# Nanobody designs against an archaeal PIN domain-containing protein

Target, a PIN domain-containing protein from Archaea: MIVIDASAIAKYILKEEGWEHLEQYLAMGPVSVDHALLEVTNAVWKHFVLYEWVDKEIAEKMFRAIDLLPNVIPFERFQGYLKEAREIAVECRISVYDSLYISQARKYGTLLTSDKKQGKIAEGLGINVIFI

Starting nanobody, numbered sequentially along the chain rather than by an antibody scheme: QVQLQESGGGLVQAGGSLRLSCAVSGITFSSAWMYWYRQAPGKQRELVAIITVLEFIKYADSAKGRFTISRDNTKNTVYLQMDNLKPEDTAVYYCNALRRGVQYWGQGTQVTVSS

This is the structural model for those sequences.
Amino acid sequence: MIVIDASAIAKYILKEEGWEHLEQYLAMGPVSVDHALLEVTNAVWKHFVLYEWVDKEIAEKMFRAIDLLPNVIPFERFQGYLKEAREIAVECRISVYDSLYISQARKYGTLLTSDKKQGKIAEGLGINVIFI
Amino acid sequence: QVQLQESGGGLVQAGGSLRLSCAVSGITFSSAWMYWYRQAPGKQRELVAIITVLEFIKYADSAKGRFTISRDNTKNTVYLQMDNLKPEDTAVYYCNALRRGVQYWGQGTQVTVSS
Repeated sequence: MIVIDASAIAKYILKEEGWEHLEQYLAMGPVSVDHALLEVTNAVWKHFVLYEWVDKEIAEKMFRAIDLLPNVIPFERFQGYLKEAREIAVECRISVYDSLYISQARKYGTLLTSDKKQGKIAEGLGINVIFI
Repeated sequence: QVQLQESGGGLVQAGGSLRLSCAVSGITFSSAWMYWYRQAPGKQRELVAIITVLEFIKYADSAKGRFTISRDNTKNTVYLQMDNLKPEDTAVYYCNALRRGVQYWGQGTQVTVSS
């Protein structure tokens, strides 16, 4: 089973360059942690409110898309990964937030990410990584 | 059993409209990517429109501005509204669903546009 992190979800929601390549993986039914919903929601907020890269109509469609994500991505509670995530975060000197996805991916075997630094750390821990 | 049942095809004069429906059973519709394809005699099957589980929509160039794809998750149905039909739109129209890596096809519905 594939773990999808917030970077990859945000790439899809925000339609960043190459976002179409994620469709095949989303169709496979990847898993994530619920904290990803907060991260992706904040990314849309930044694009609308802080950066003003998207108008209100576009932002509303992106928020709607986030509301629909649970139909295709099972979100597990982040609390189940928190103990291992903090150990990874300390050892690898990365955020606890990023470490949640690495901890989940150690359980499921594969991480799907658009964050090269995140992916390289995961590979160093023996996790199979799909870079998008 | 998974079933995709298209309806709403028929004979229509050029400039007319048709609304195709595809009723889906046997899978969780709200988690399926939905597609419309068409195949004209002697031609390869071609994509017409996509509506994703997140309601992102894409159209083939031939459909842009004339066709509208939509879905109703409460009725497990995807639609294709076809306006300003032309003789070159004559084809068998197929509904396709993608869920968890598996594709499902309908039997198709004939659309014939007379001049």

All structures and binding outcomes here are computer predictions, not measurements.

## 1. S31V and L54V

The starting nanobody is the first template, the best design so far against which a mutant is judged. Its S31, in CDR1, grazes target N71, while L54, in CDR2, nestles among target Y12, A65, L68 and L69. Both become valine.

Predicted binding is weaker, and the model cannot place the mutant reliably. Valine may be too short for the hydrophobic patch that leucine reaches, though the swap at 31 could also contribute.

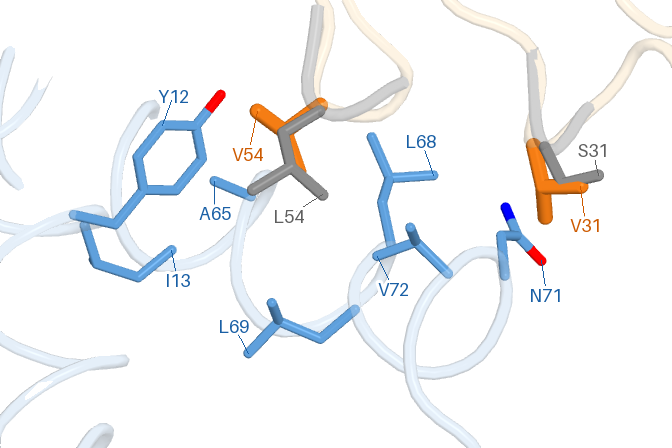
L54V and S31V overlaid on the template's pose near target Y12, L68, L69 and N71, with old side chains gray, new ones orange and target residues blue. Here and below, any dashes link polar atoms that lie close in one sampled model; the text follows the consensus of the predictions, so the two can differ.

## 2. S30Y, F56W and L98I

Binder S30 brushes target N71, F56 lies against target Y12, K15, W19 and A65, and L98 in CDR3 rests on target A27.

By the model, this mutant is less likely to bind. Its pose is uncertain, so the cost cannot be traced to either larger ring or to the shifted branch at 98.

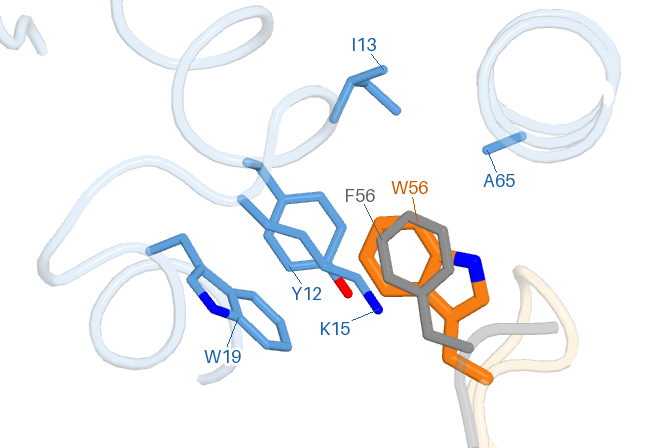
F56W beside target Y12, K15, W19 and A65.

## 3. S31Y and W33F

Binder S31, at the edge of target N71, gains a ring. W33, which covers target L26, A27 and V72, gets a smaller one.

The pair weakens predicted binding and leaves no dependable pose. Phenylalanine may cover less of that nonpolar surface, or tyrosine may crowd the rim.

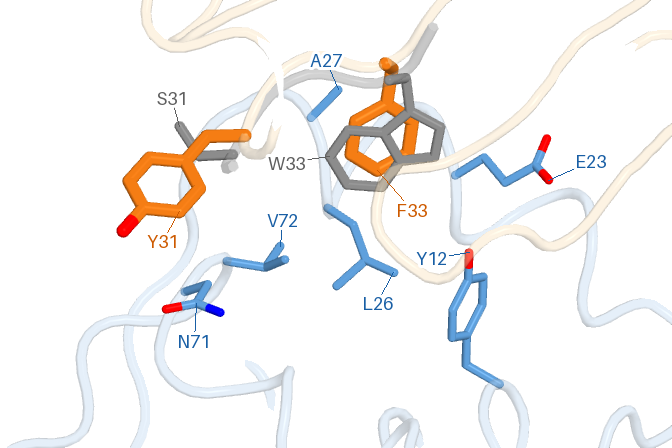
W33F and S31Y with target L26, A27, N71 and V72.

## 4. E55P and L98M

Binder E55 forms a salt bridge with target R64 and leans on target L68. L98 meets target A27.

The model rates binding as less likely and finds no convincing placement. Proline cannot pair with arginine and restricts the backbone, a plausible cost, although methionine's share is unknown.

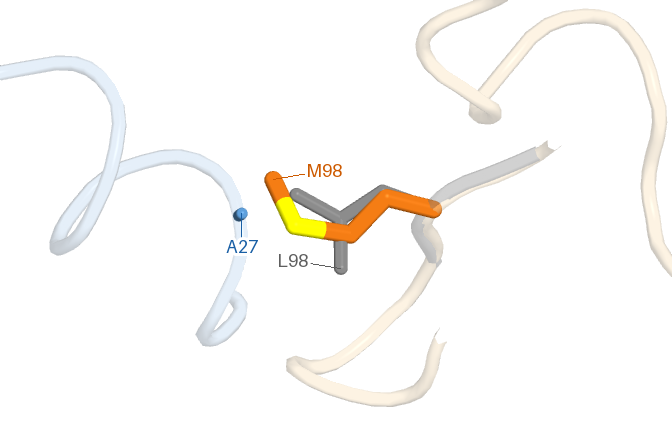
L98M next to target A27, overlaid on the template's pose.

## 5. F56L and R99Q

These swaps remove the binder ring that faces target Y12, K15, W19 and A65, and the charge of R99, which only skims target A27.

Predicted binding weakens, with the pose unresolved. Since R99 contributes little contact, the likelier cause is leucine's smaller, nonaromatic surface beside the target's rings.

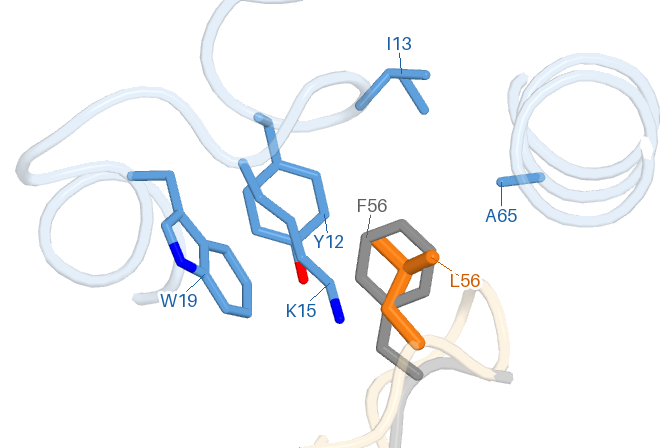
F56L among target Y12, K15, W19 and A65.

## 6. V53T, E55D and F56L

All these swaps fall in CDR2, where V53 touches target V72, E55 pairs with target R64, and F56 adjoins target Y12 and W19.

The mutant is less likely to bind, by the model, and has no trustworthy pose. Threonine adds polarity at a nonpolar contact, aspartate shortens the acid's reach, and leucine gives up the ring. Any of these could matter.

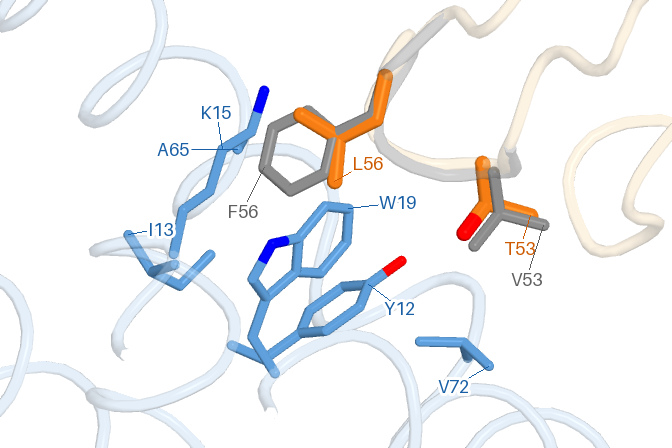
F56L and V53T overlaid on the template's pose, with target Y12, W19, A65 and V72.

## 7. W33I, L54D and R100W

Binder W33 spans target L26, A27 and V72, and L54 occupies the patch around target L68 and L69. R100 makes a backbone-to-backbone hydrogen bond with target A27.

Weaker binding is predicted, without a settled pose. Burying aspartate among hydrocarbon side chains is probably costly, and the lost ring at 33 may add to that.

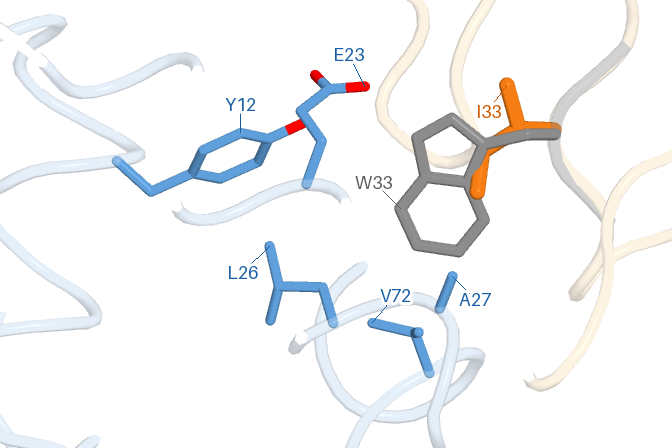
W33I overlaid on the template's pose near target L26, A27 and V72.

## 8. E55W and F56E

Acid and aromatic trade places in the binder. In the template, E55 reaches target R64, while F56 sits by target Y12, K15, W19 and A65.

The exchange makes binding less likely in the model, which cannot position the mutant with confidence. Target K15 might seem a partner for glutamate, but the surrounding rings probably suit an aromatic better. Tryptophan at 55 also cannot form the salt bridge.

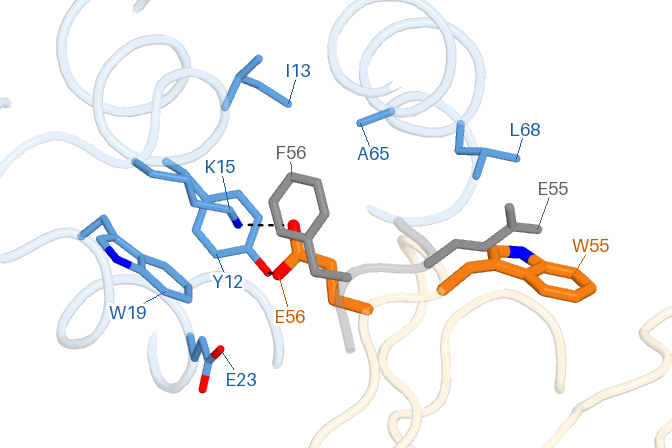
F56E and E55W with target Y12, K15, W19 and L68.

## 9. S31Y and E55Q

Binder S31 makes only glancing contact with target N71. E55, the partner of target R64, keeps its shape but loses its charge.

Predicted binding is weaker and the pose doubtful. The charge may be important, but S31Y also appears in mutant 3 and could be responsible.

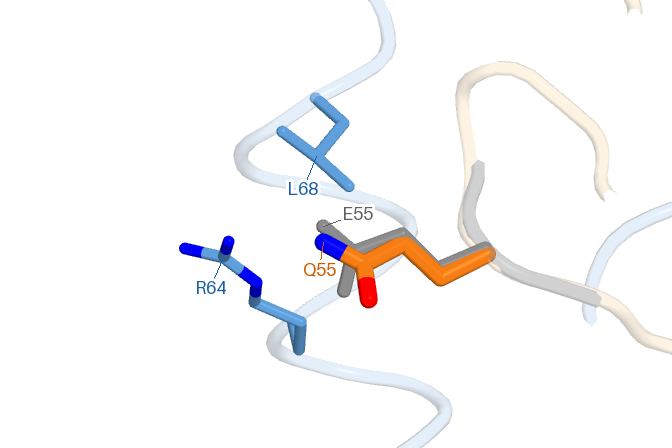
E55Q overlaid on the template's pose beside target R64 and L68.

## 10. W33D and L54I

An acid replaces the binder ring over target L26, A27 and V72. An isomer replaces the leucine against target Y12, A65, L68 and L69.

The model finds this mutant less likely to bind and offers no firm pose. Aspartate sacrifices nonpolar coverage and may be repelled by nearby target E23. The effect of isoleucine cannot be separated out.

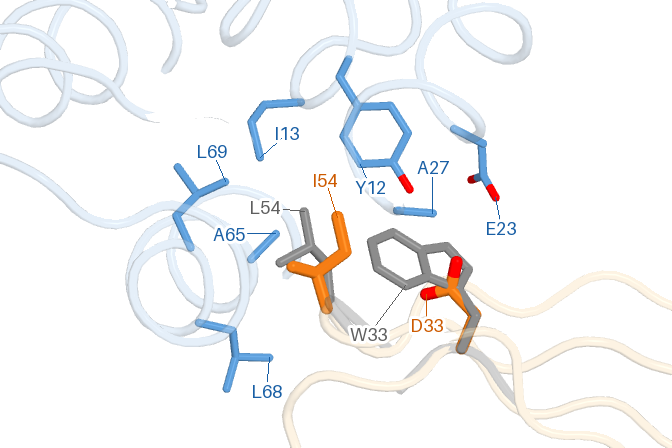
L54I and W33D overlaid on the template's pose, with target Y12, E23, A27 and L68.

## 11. L98M, R100F and G101Y

This stretch of CDR3 meets target A27, through close contact at L98 and backbone hydrogen bonds from R100 and G101.

Predicted binding falls, and the placement is unreliable. Glycine permits backbone angles that tyrosine disfavors, so the loop may lose the shape those bonds require.

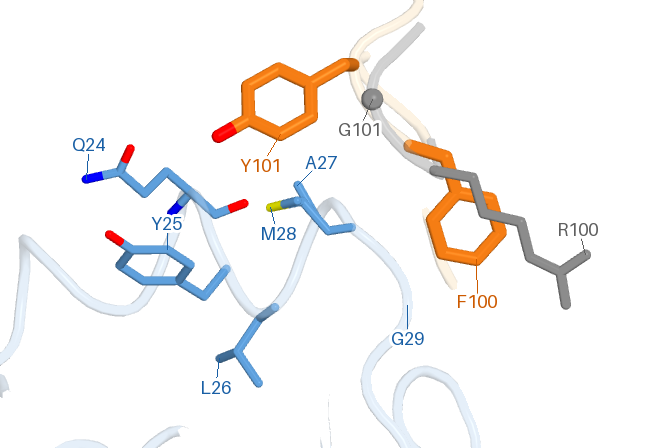
G101Y and R100F near target L26, A27, M28 and G29.

## 12. S30K and T52N

Binder S30 is just within reach of target N71, and T52 lightly touches target Y12 and E23.

Predicted binding is stronger, and this mutant becomes the template. K30 now lies against target N71, and N52 hydrogen-bonds to target Y12 and E23. The longer side chains seem to turn marginal contacts into useful ones, though neither swap is tested alone. The gain comes despite binder L98 and G101 losing their contacts with target A27.

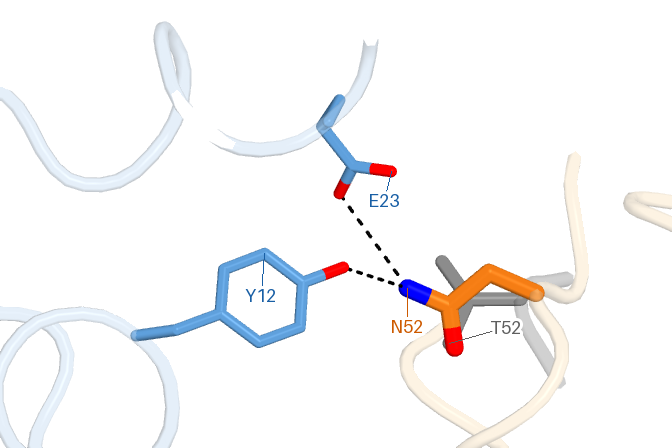
T52N with target Y12 and E23.

## 13. N52T and R100S

Binder N52, hydrogen-bonded to target Y12 and E23, reverts to threonine. R100, whose backbone bonds to target A27, shrinks to serine.

Against the new template, the mutant is less likely to bind, by the model, and its pose is unclear. Losing the amide's hydrogen bonds is a reasonable explanation, but serine may also alter CDR3.

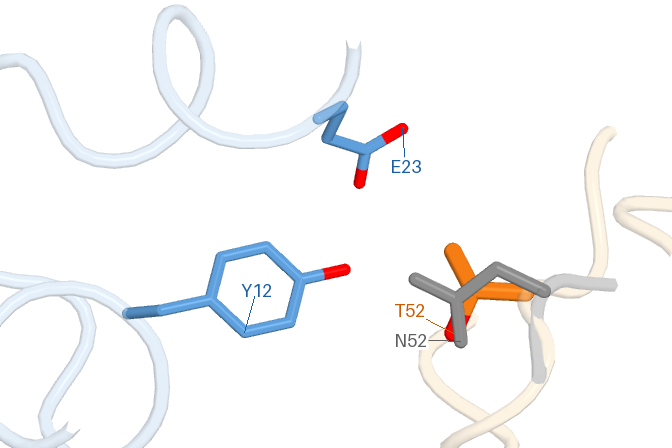
N52T beside target Y12 and E23.

## 14. W33I, L54F and E55Q

In this template, binder W33 hydrogen-bonds to target E23 as well as covering target L26, A27 and V72. L54 contacts target Y12, A65, L68 and L69, and E55 pairs with target R64.

Predicted binding is far weaker, with no credible pose. The mutant gives up both the indole and the salt-bridging charge, so the result says little about phenylalanine at 54.

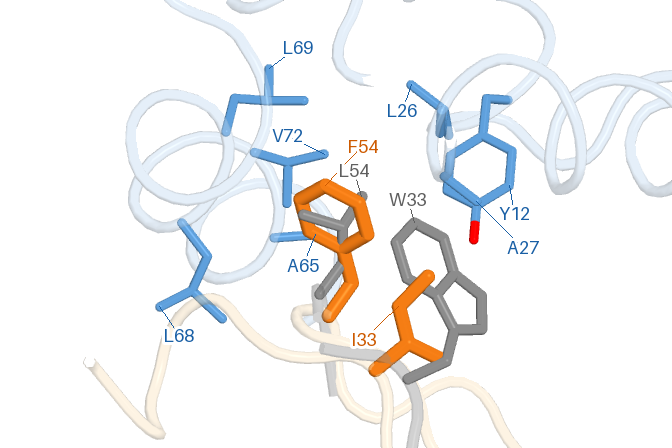
L54F and W33I with target Y12, L26, A27, L68 and V72.

## 15. N52T, F56L and R100G

Binder N52 bonds to target Y12 and E23, F56 sits against target Y12, K15, W19 and A65, and R100 holds target A27 through its backbone.

The model makes this mutant much less likely to bind and cannot settle on a placement. Removing the amide and the ring may undermine the contact around target Y12, while glycine may loosen CDR3.

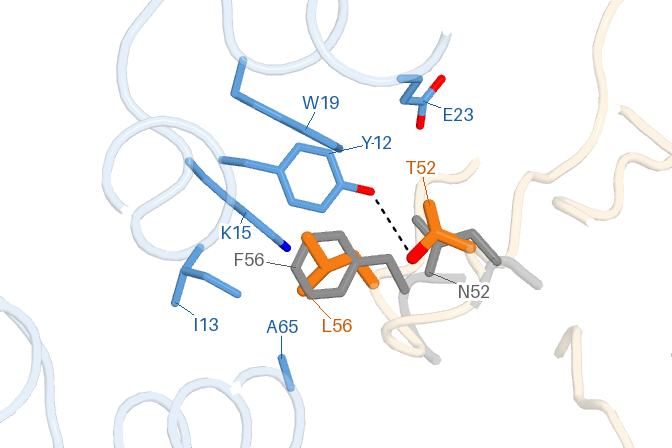
F56L and N52T with target Y12, K15, W19 and E23.

## 16. S31A and R100K

Binder S31, which grazes target N71, loses its hydroxyl. R100, backbone-bonded to target A27, keeps its positive charge as lysine.

Predicted binding is essentially unchanged, and the template stays. A31 still only brushes target N71, while K100 loses the hydrogen bond and keeps a faint contact with target A27. These conservative swaps appear tolerated.

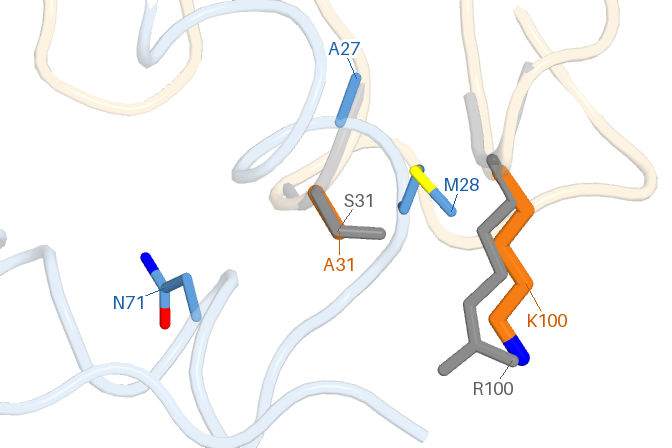
R100K and S31A near target A27, M28 and N71.

## 17. V53P, L54F and F56W

Binder V53 touches target V72, L54 fits against target Y12, A65, L68 and L69, and F56 faces target Y12, K15, W19 and A65.

Far stronger binding is predicted, making this mutant the template. P53 and W56 keep their predecessors' partners, while F54 extends to target V72 as well. Binder L98 and G101 regain target A27, although E55 slips away from target L68.

Larger rings probably fill the hydrophobic surface better, and proline may steady CDR2. No swap can take the credit alone. L54F and F56W each appear earlier in mutants with weaker predicted binding, so the accompanying residues seem to matter.

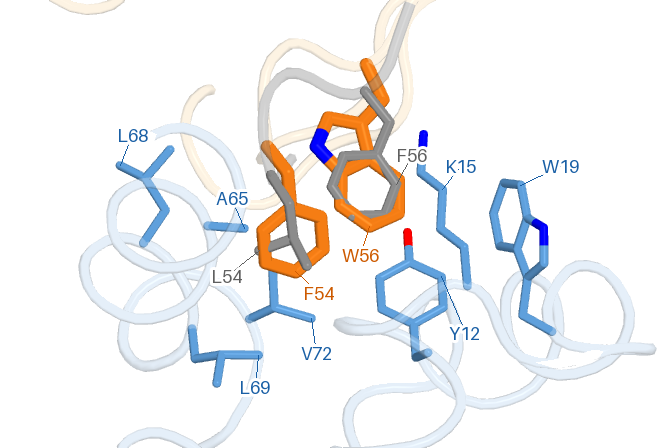
L54F and F56W against target Y12, W19, A65, L68, L69 and V72.

## 18. S31A and R100K

The swaps of mutant 16 return on the current template, where binder S31 skims target N71 and the R100 backbone bonds to target A27.

This time the mutant is more likely to bind, by the model, and becomes the template. K100 keeps the backbone bond, A31 lightly touches target N71 and V72, and binder N52 loses its bond to target E23. The remodelled CDR2 may seat the nanobody in a way that suits these swaps, but the contacts do not clearly explain the gain.

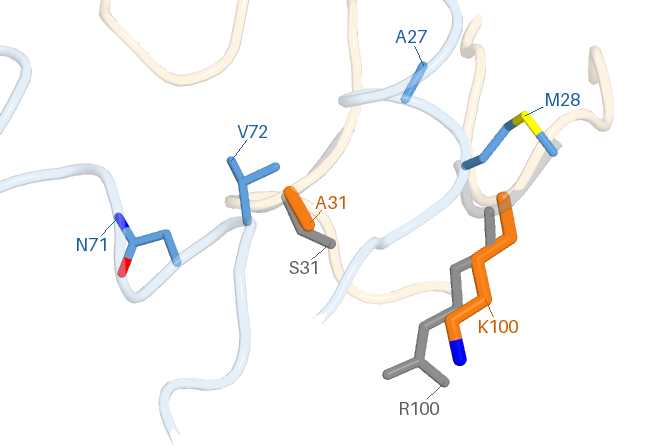
R100K and S31A with target A27, M28, N71 and V72.

## What the target wants from a binder

Mutant 18 is the best design overall, carrying S30K, S31A, T52N, V53P, L54F, F56W and R100K. Its modelled interface is confident, and its predicted binding is far stronger than the starting nanobody's.

Final sequence: QVQLQESGGGLVQAGGSLRLSCAVSGITFKAAWMYWYRQAPGKQRELVAIINPFEWIKYADSAKGRFTISRDNTKNTVYLQMDNLKPEDTAVYYCNALRKGVQYWGQGTQVTVSS

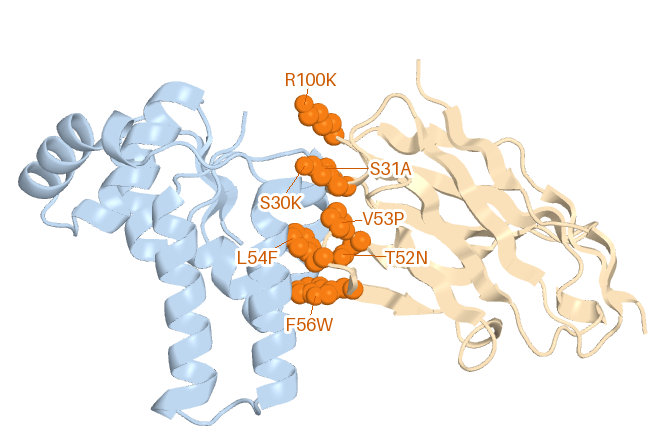
The whole final complex, with the target pale blue, the binder pale orange and side chains that differ from the start as orange spheres.

The predictions favor a CDR2 that lays large hydrophobic side chains across the target's helices. Binder F54 covers target Y12, A65, L68, L69 and V72, W56 meets target Y12, K15, W19 and A65, and compact P53 rests on target V72. In CDR1, tryptophan at 33 both covers target L26, A27 and V72 and hydrogen-bonds to target E23.

Around this core, the model favors asparagine at binder 52 to bond with target Y12, and glutamate at 55 to pair with target R64 and lie against target L68. At the rim, lysine at 30 reaches target N71, and 31 stays small. CDR3 holds target A27 through L98 and the backbone of K100 and G101, with either lysine or arginine workable at 100.

The predictions argue against smaller or acidic residues at binder 33, 54 and 56, loss of the glutamate at 55, and aromatic bulk at 30, 31, 100 or 101. Every mutant combines swaps, so these preferences are inferences, and a swap that accompanies a loss on one template may belong to a gain on another.